The target was ribonuclease VapC from a Candidatus Woesearchaeota archaeon: MILTLDTSILIDLEQAIPETIEKLKRLSELHHSPAHITFISYFEFYFGITGRSPKNYQKAYEFLQKFPVLQPTKRTAEILAKIKKEHEQKGQTLPLADLLIVSQVQEHNLLLVTKDKDFQIFDYIPKVIL

The starting binder was an antibody Fv: VH: QVQLKESGPGLVAPSQSLSITCTVSGLSLDDYYMNWVRQPPGKGLEWLGMILNDGYISYNSTLKSRLSISKDNSKSQIFLKMNSLQTIDDARYYCVRSTQVLLGLDYWGQGTLVTVSA VL: QAVVTQESALTTSPGETVTLTCRSSTGADPLFFFANWVQEKPDHLFTGLIGATSYRLPGVPARFSGSLIGDKAALTITGAQTEDEAIYFCALLYNFQWVFGGGTKLTVL

The site spanned the target's N-terminal Met1 and Ile2, a helix and loop from Leu24 to His36, a stretch from Glu62 to Thr73, and His108. Binder residues carry HC (heavy chain) or LC (light chain) and are numbered sequentially along each chain; unlabelled residues are the target's. All structures and binding effects were computed, not measured, and may be mistaken.

## Round 1

The swaps were HC L52F and LC S54N. HC Leu52 grazed Gln71, and LC Ser54 hydrogen-bonded to the His32 backbone. The pair lowered predicted affinity, so the starting design remained the incumbent. HC Phe52 still only grazed Gln71, while LC Asn54 kept the bond and added packing on His32. These contacts did not explain the loss.

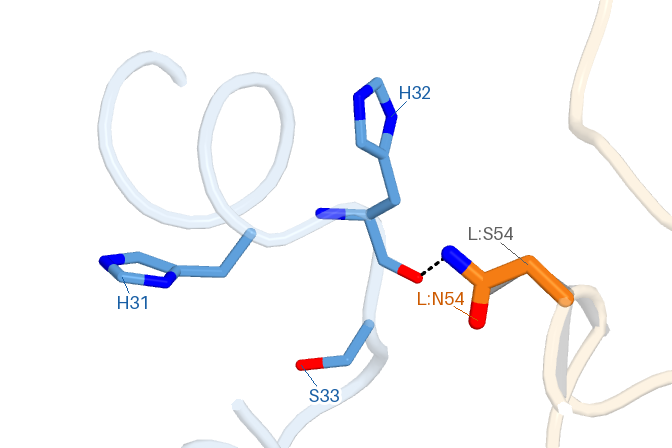
LC S54N beside His31, His32 and Ser33, with the old side chain gray, the new one orange and target residues blue. The close-ups each come from a single predicted structure, whose polar contacts are dashed; the discussion ignores those that don't recur across predictions.

## Round 2

LC P30I replaced a proline that brushed Ser28 and Pro34. LC L31S replaced a leucine that packed on Leu24 and Ser28 and shared a backbone hydrogen bond with Ala35. Predicted binding was far weaker, and no reliable pose emerged. Losing leucine's nonpolar bulk, proline's hold on the loop's shape, or both could have been responsible.

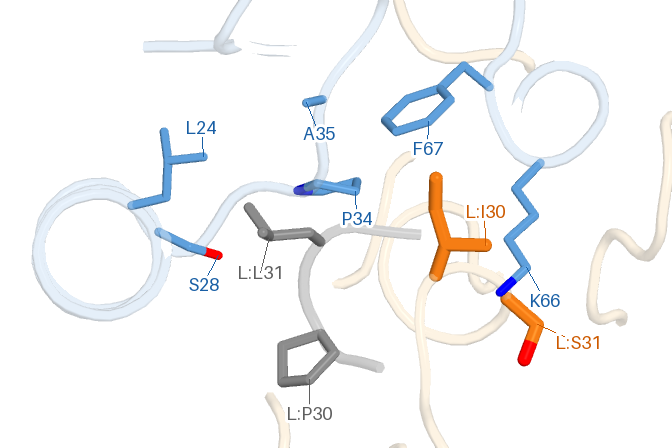
LC P30I and L31S, overlaid on the incumbent's pose, near Leu24, Ser28, Pro34 and Ala35.

## Round 3

This round combined HC N53D and D54E with LC A35P and Y55N. HC Asn53 skimmed Gln71 and Thr73, HC Asp54 packed on Gln71, and LC Ala35 had no steady contact. LC Tyr55 lay against Met1 and Ile2, hydrogen-bonding to the Met1 backbone. The swaps likely disfavored complex formation. None of the new residues held a contact, and HC Asp31 came near Glu107, a like charge that may have added repulsion.

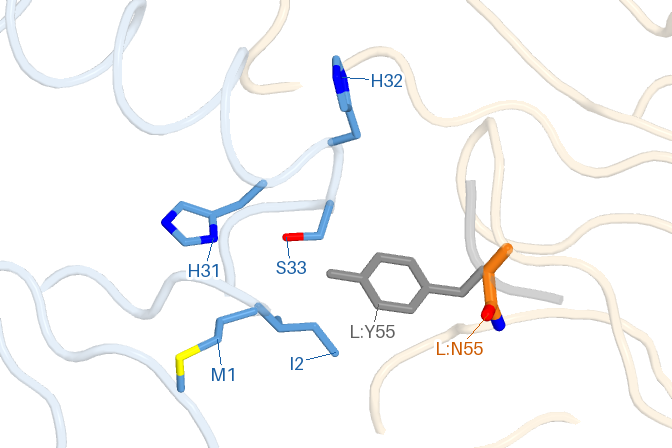
LC Y55N near Met1, Ile2 and Ser33.

## Round 4

LC F33Y altered a ring that just reached Pro34, and LC Y55H replaced the tyrosine on Met1 and Ile2. The predicted consequence for complex formation was no real difference, so the incumbent stayed. LC Tyr33 remained marginal and LC His55 lost the contacts, while LC Ala52 settled on Ile2. Either that compensated or the tyrosine contributed little.

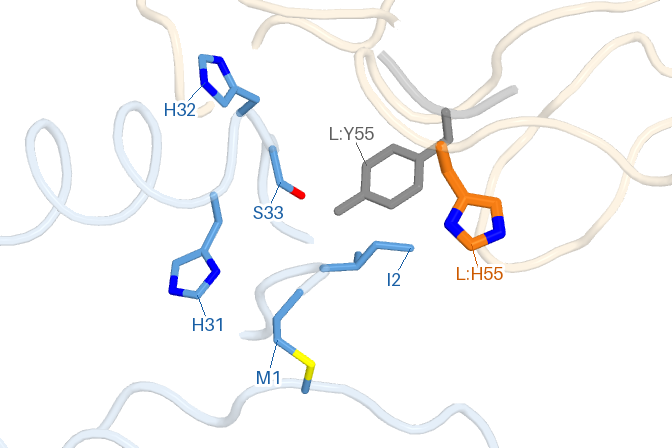
LC Y55H near Met1, Ile2 and Ser33.

## Round 5

LC A52V enlarged an alanine at the fringe of Ile2, His32 and Pro34, and LC F96K replaced a ring resting on Pro68. Together they raised predicted affinity, and the variant became the incumbent. LC Val52 packed on Pro34 and His36, LC Lys96 hydrogen-bonded to Gln65, and HC Gln100 gained contacts with His36, Leu70 and Gln71. The added hydrogen bonds may have helped, though neither swap was tested alone.

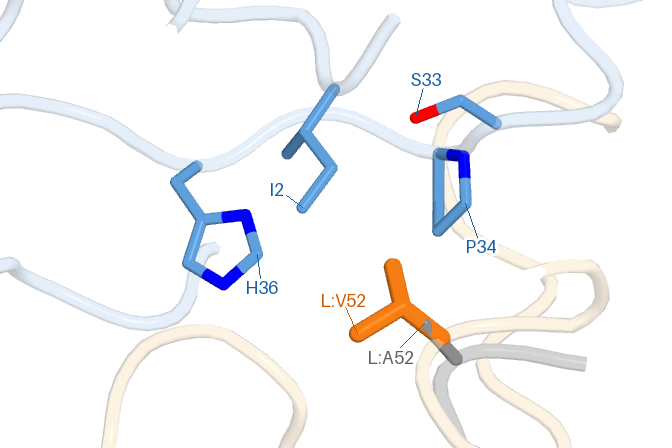
LC A52V beside Ile2, Pro34 and His36.

## Round 6

HC N53G came with LC F33I, F34I and S54D. HC Asn53 had no steady partner, LC Phe33 grazed Pro34, LC Phe34 packed on Pro34 and Pro68, and LC Ser54 bonded to and packed on His32. Binding was predicted to be much weaker, with no trustworthy pose. Aromatic faces pack well on proline rings, making the loss of LC Phe34 one plausible cause.

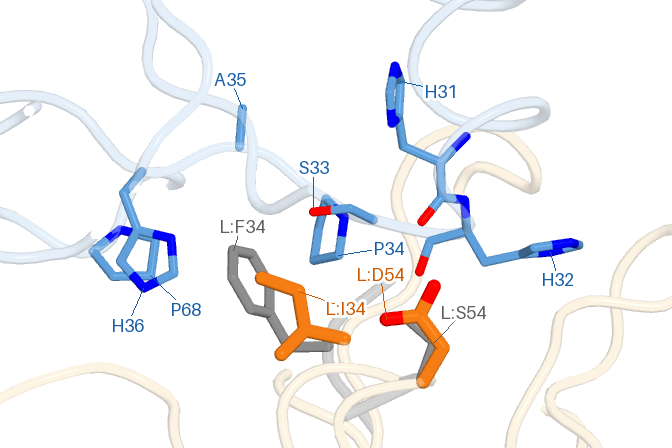
LC F34I and S54D, overlaid on the incumbent's pose, near His32, Pro34 and Pro68.

## Round 7

The swaps were HC D54E and L102I with LC F34S and K96R. HC Asp54 and HC Leu102 lightly touched Gln71 and Ile2, respectively; LC Phe34 bridged Pro34 and Pro68, and LC Lys96 bonded to Gln65. This set likely worked against complex formation. Neither new HC residue held a contact, LC Ser34 barely reached Pro34, and LC Arg96 only brushed Tyr42 and Gln65. Serine was probably too small to span the prolines, and the lost hydrogen bond may also have mattered.

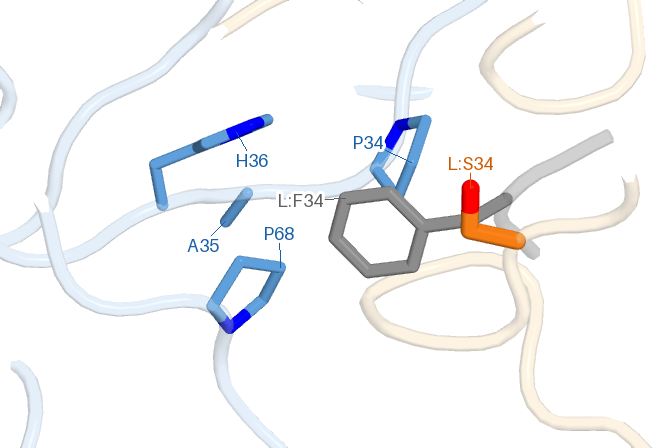
LC F34S near Pro34, Ala35, His36 and Pro68.

## Round 8

HC N53L joined LC F32Y, V52A and L93F. HC Asn53 lacked steady contacts, LC Phe32 packed on Lys66 and Phe67, LC Val52 lay on Pro34 and His36, and LC Leu93 grazed Pro68. The computed result was a gain in complex formation, and all four were carried forward.

HC Leu53 packed on Gln71, LC Tyr32 kept the old ring's partners, LC Ala52 met Ile2, and LC Phe93 remained peripheral. LC Phe34 recovered Ala35 and His36, perhaps because the smaller LC Ala52 left it room.

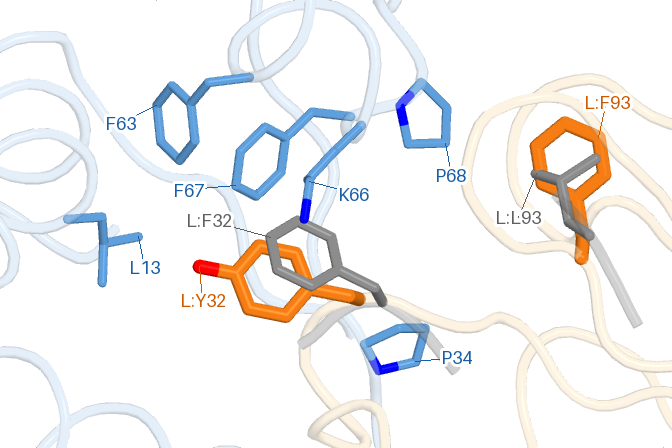
LC F32Y and L93F near Lys66, Phe67 and Pro68.

## Round 9

LC A28F changed a residue with no steady contact, and LC K96Y replaced the lysine that bonded to and packed on Gln65. The pair increased predicted affinity, giving a new incumbent. LC Phe28 found no partner, but LC Tyr96 packed on Pro68 and hydrogen-bonded to the Val69 backbone, while HC Asp54 gained a bond to Gln71. Tyrosine plausibly suited the spot by offering both a ring and a hydroxyl, although an indirect effect of LC Phe28 remained possible.

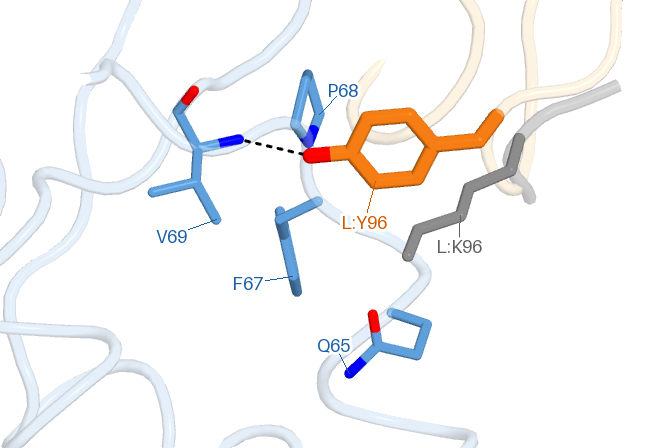
LC K96Y beside Gln65, Pro68 and Val69.

## Round 10

LC F34D replaced the ring touching Pro34, Ala35, His36 and Pro68, and LC A52S replaced the alanine on Ile2. Modelled binding was far weaker. LC Asp34 retained only Pro34, and LC Ser52 skimmed Ile2, His32 and Ser33. Besides the lost packing, a charge on this largely nonpolar patch probably cost hydration without earning a partner.

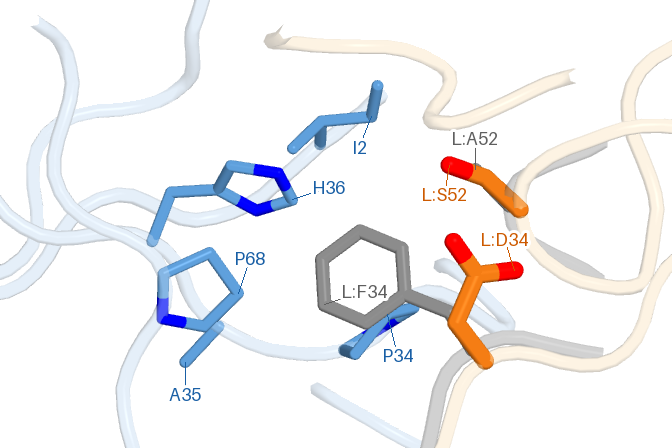
LC F34D and A52S near Ile2, Pro34, His36 and Pro68.

## Round 11

HC L103V shortened a leucine grazing Pro68, and LC Y96F removed the hydroxyl from the tyrosine engaging Pro68 and Val69. These swaps likely disfavored the complex. HC Val103 just reached His36, while LC Phe96 lost the Val69 bond and only brushed Gln65, Phe67 and Pro68. The hydroxyl may have anchored the ring, though the HC swap could have shared the blame.

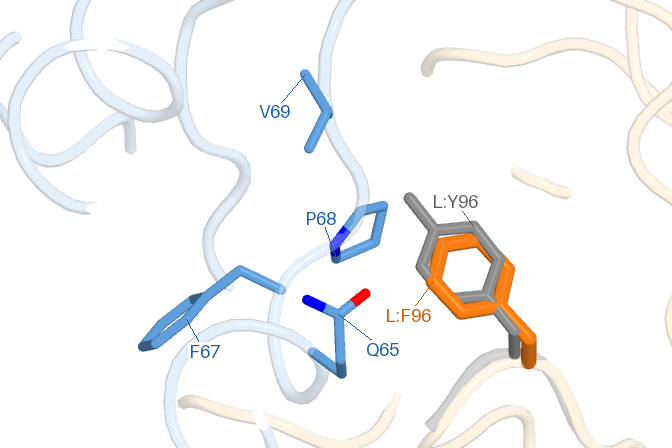
LC Y96F beside Phe67, Pro68 and Val69.

## Round 12

HC V101Y enlarged a valine that packed on His108 and bonded through its backbone to His36. LC P30K replaced a proline with packing and a backbone bond to Ser28. The predicted consequence was a large loss in complex formation. HC Tyr101 added packing on Ile2, and LC Lys30 formed a salt bridge with Glu29, but LC Leu31 lost its bond to Ser28 and its packing on Ser28 and Ala35. Proline may have been holding that neighbor in place.

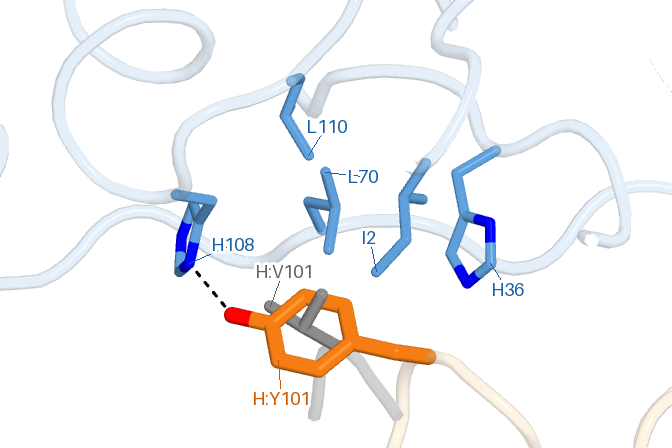
HC V101Y near Ile2, His36 and His108.

## Round 13

HC D54E lengthened an aspartate that packed on and hydrogen-bonded to Gln71, and LC F34I replaced the ring spanning Pro34, Ala35, His36 and Pro68. The swaps reduced predicted affinity. HC Glu54 kept packing but lost the bonds, and LC Ile34 held only Pro34. Preserving charge or hydrophobicity was apparently not enough when shape changed.

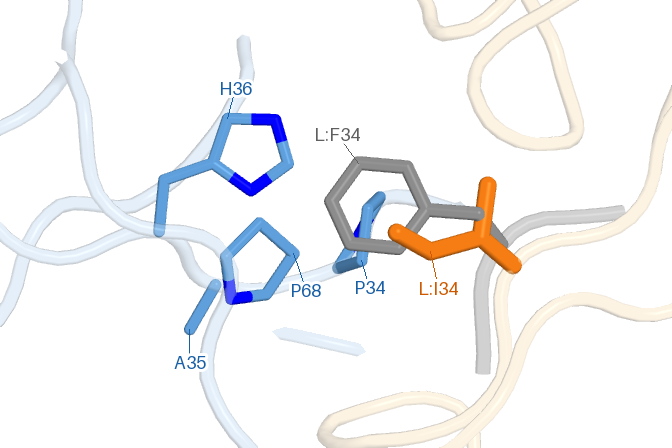
LC F34I near Pro34, Ala35, His36 and Pro68.

## Round 14

HC D54S replaced the same aspartate on Gln71, and HC L103P replaced the leucine at the edge of Pro68. Expected binding was much weaker. Neither new residue kept a steady contact, and HC Leu53 also left Gln71. Serine may have been too short for the aspartate's role, and proline may have distorted its loop.

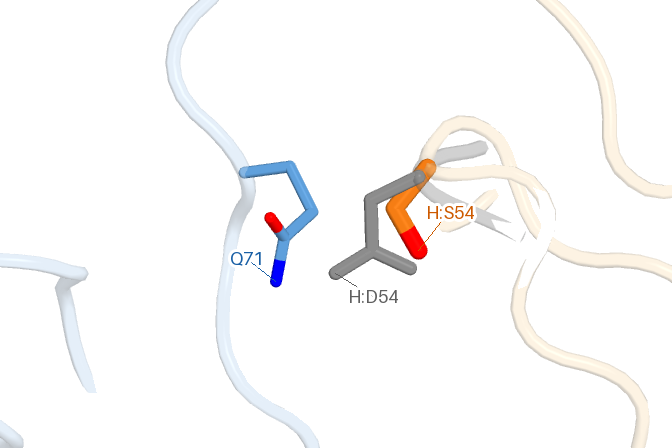
HC D54S beside Gln71.

## Round 15

HC Q100Y replaced a glutamine that packed on Leu70 and Gln71 and bonded to the Gln71 backbone. LC S54Y replaced the serine bonded to and packed on His32. The pair likely disfavored complex formation strongly. HC Tyr100 kept the bond and Leu70 but traded Gln71 packing for His108, while LC Tyr54 packed on His32 without a bond. HC Leu53 and LC Pro30 lost packing too, suggesting that the bulkier rings shifted the fit.

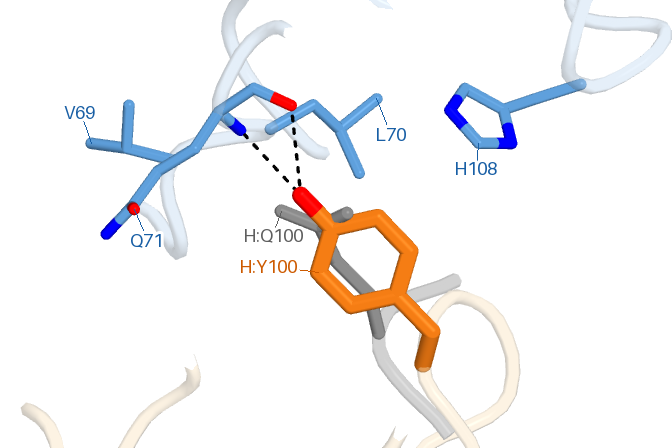
HC Q100Y near Leu70, Gln71 and His108.

## Round 16

HC Q100S shortened the glutamine on Leu70 and Gln71, and HC L102R replaced a leucine grazing Ile2. The computed outcome was a steep loss in complex formation, without a dependable pose. Lost reach toward Gln71 and a charge beside nonpolar Ile2 were both possible causes.

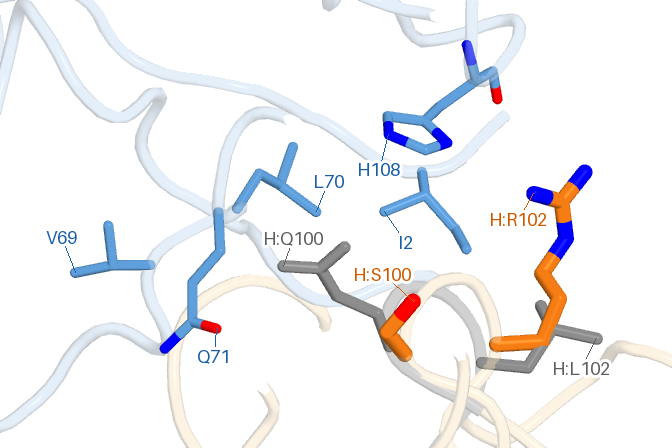
HC Q100S and L102R, overlaid on the incumbent's pose, near Ile2, Leu70 and Gln71.

The best design was the incumbent from round 9, carrying HC N53L and LC A28F, F32Y, L93F and F96Y. It had a confidently modelled interface and was predicted to bind far better than the start: VH: QVQLKESGPGLVAPSQSLSITCTVSGLSLDDYYMNWVRQPPGKGLEWLGMILLDGYISYNSTLKSRLSISKDNSKSQIFLKMNSLQTIDDARYYCVRSTQVLLGLDYWGQGTLVTVSA VL: QAVVTQESALTTSPGETVTLTCRSSTGFDPLYFFANWVQEKPDHLFTGLIGATSYRLPGVPARFSGSLIGDKAALTITGAQTEDEAIYFCALFYNYQWVFGGGTKLTVL

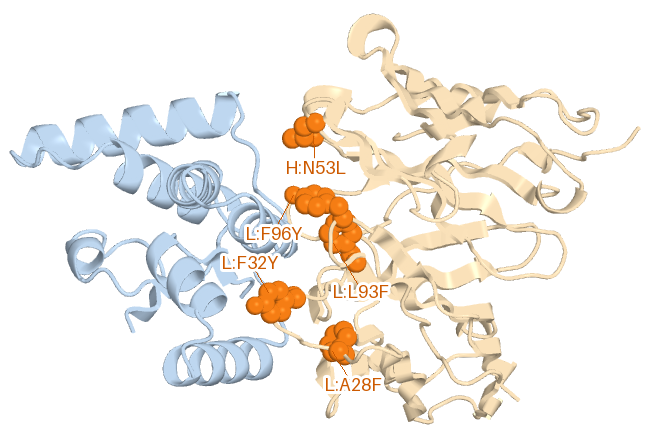
The final complex, with the target pale blue, the binder pale orange and side chains that differ from the start as orange spheres.

The predictions favored aromatic rings around the target's prolines: LC Phe34 across Pro34 and Pro68, LC Tyr96 on Pro68 with a hydroxyl for the Val69 backbone, and LC Tyr32 on neighboring Lys66 and Phe67. Along the Leu24 to Ser28 helix, they favored a rigid LC Pro30 beside nonpolar LC Leu31. Around Gln71, they favored HC Leu53 for packing and HC Asp54 and HC Gln100 for hydrogen bonds. Compact HC Val101 suited His36 and His108, and small, polar LC Ser54 suited His32.

Because swaps always came in groups, these preferences were inferences. The changes to avoid, by these predictions, were a nonaromatic LC residue 34, replacing LC Pro30, resizing HC Asp54 or HC Gln100, and adding bulk or a salt bridge at the expense of existing packing.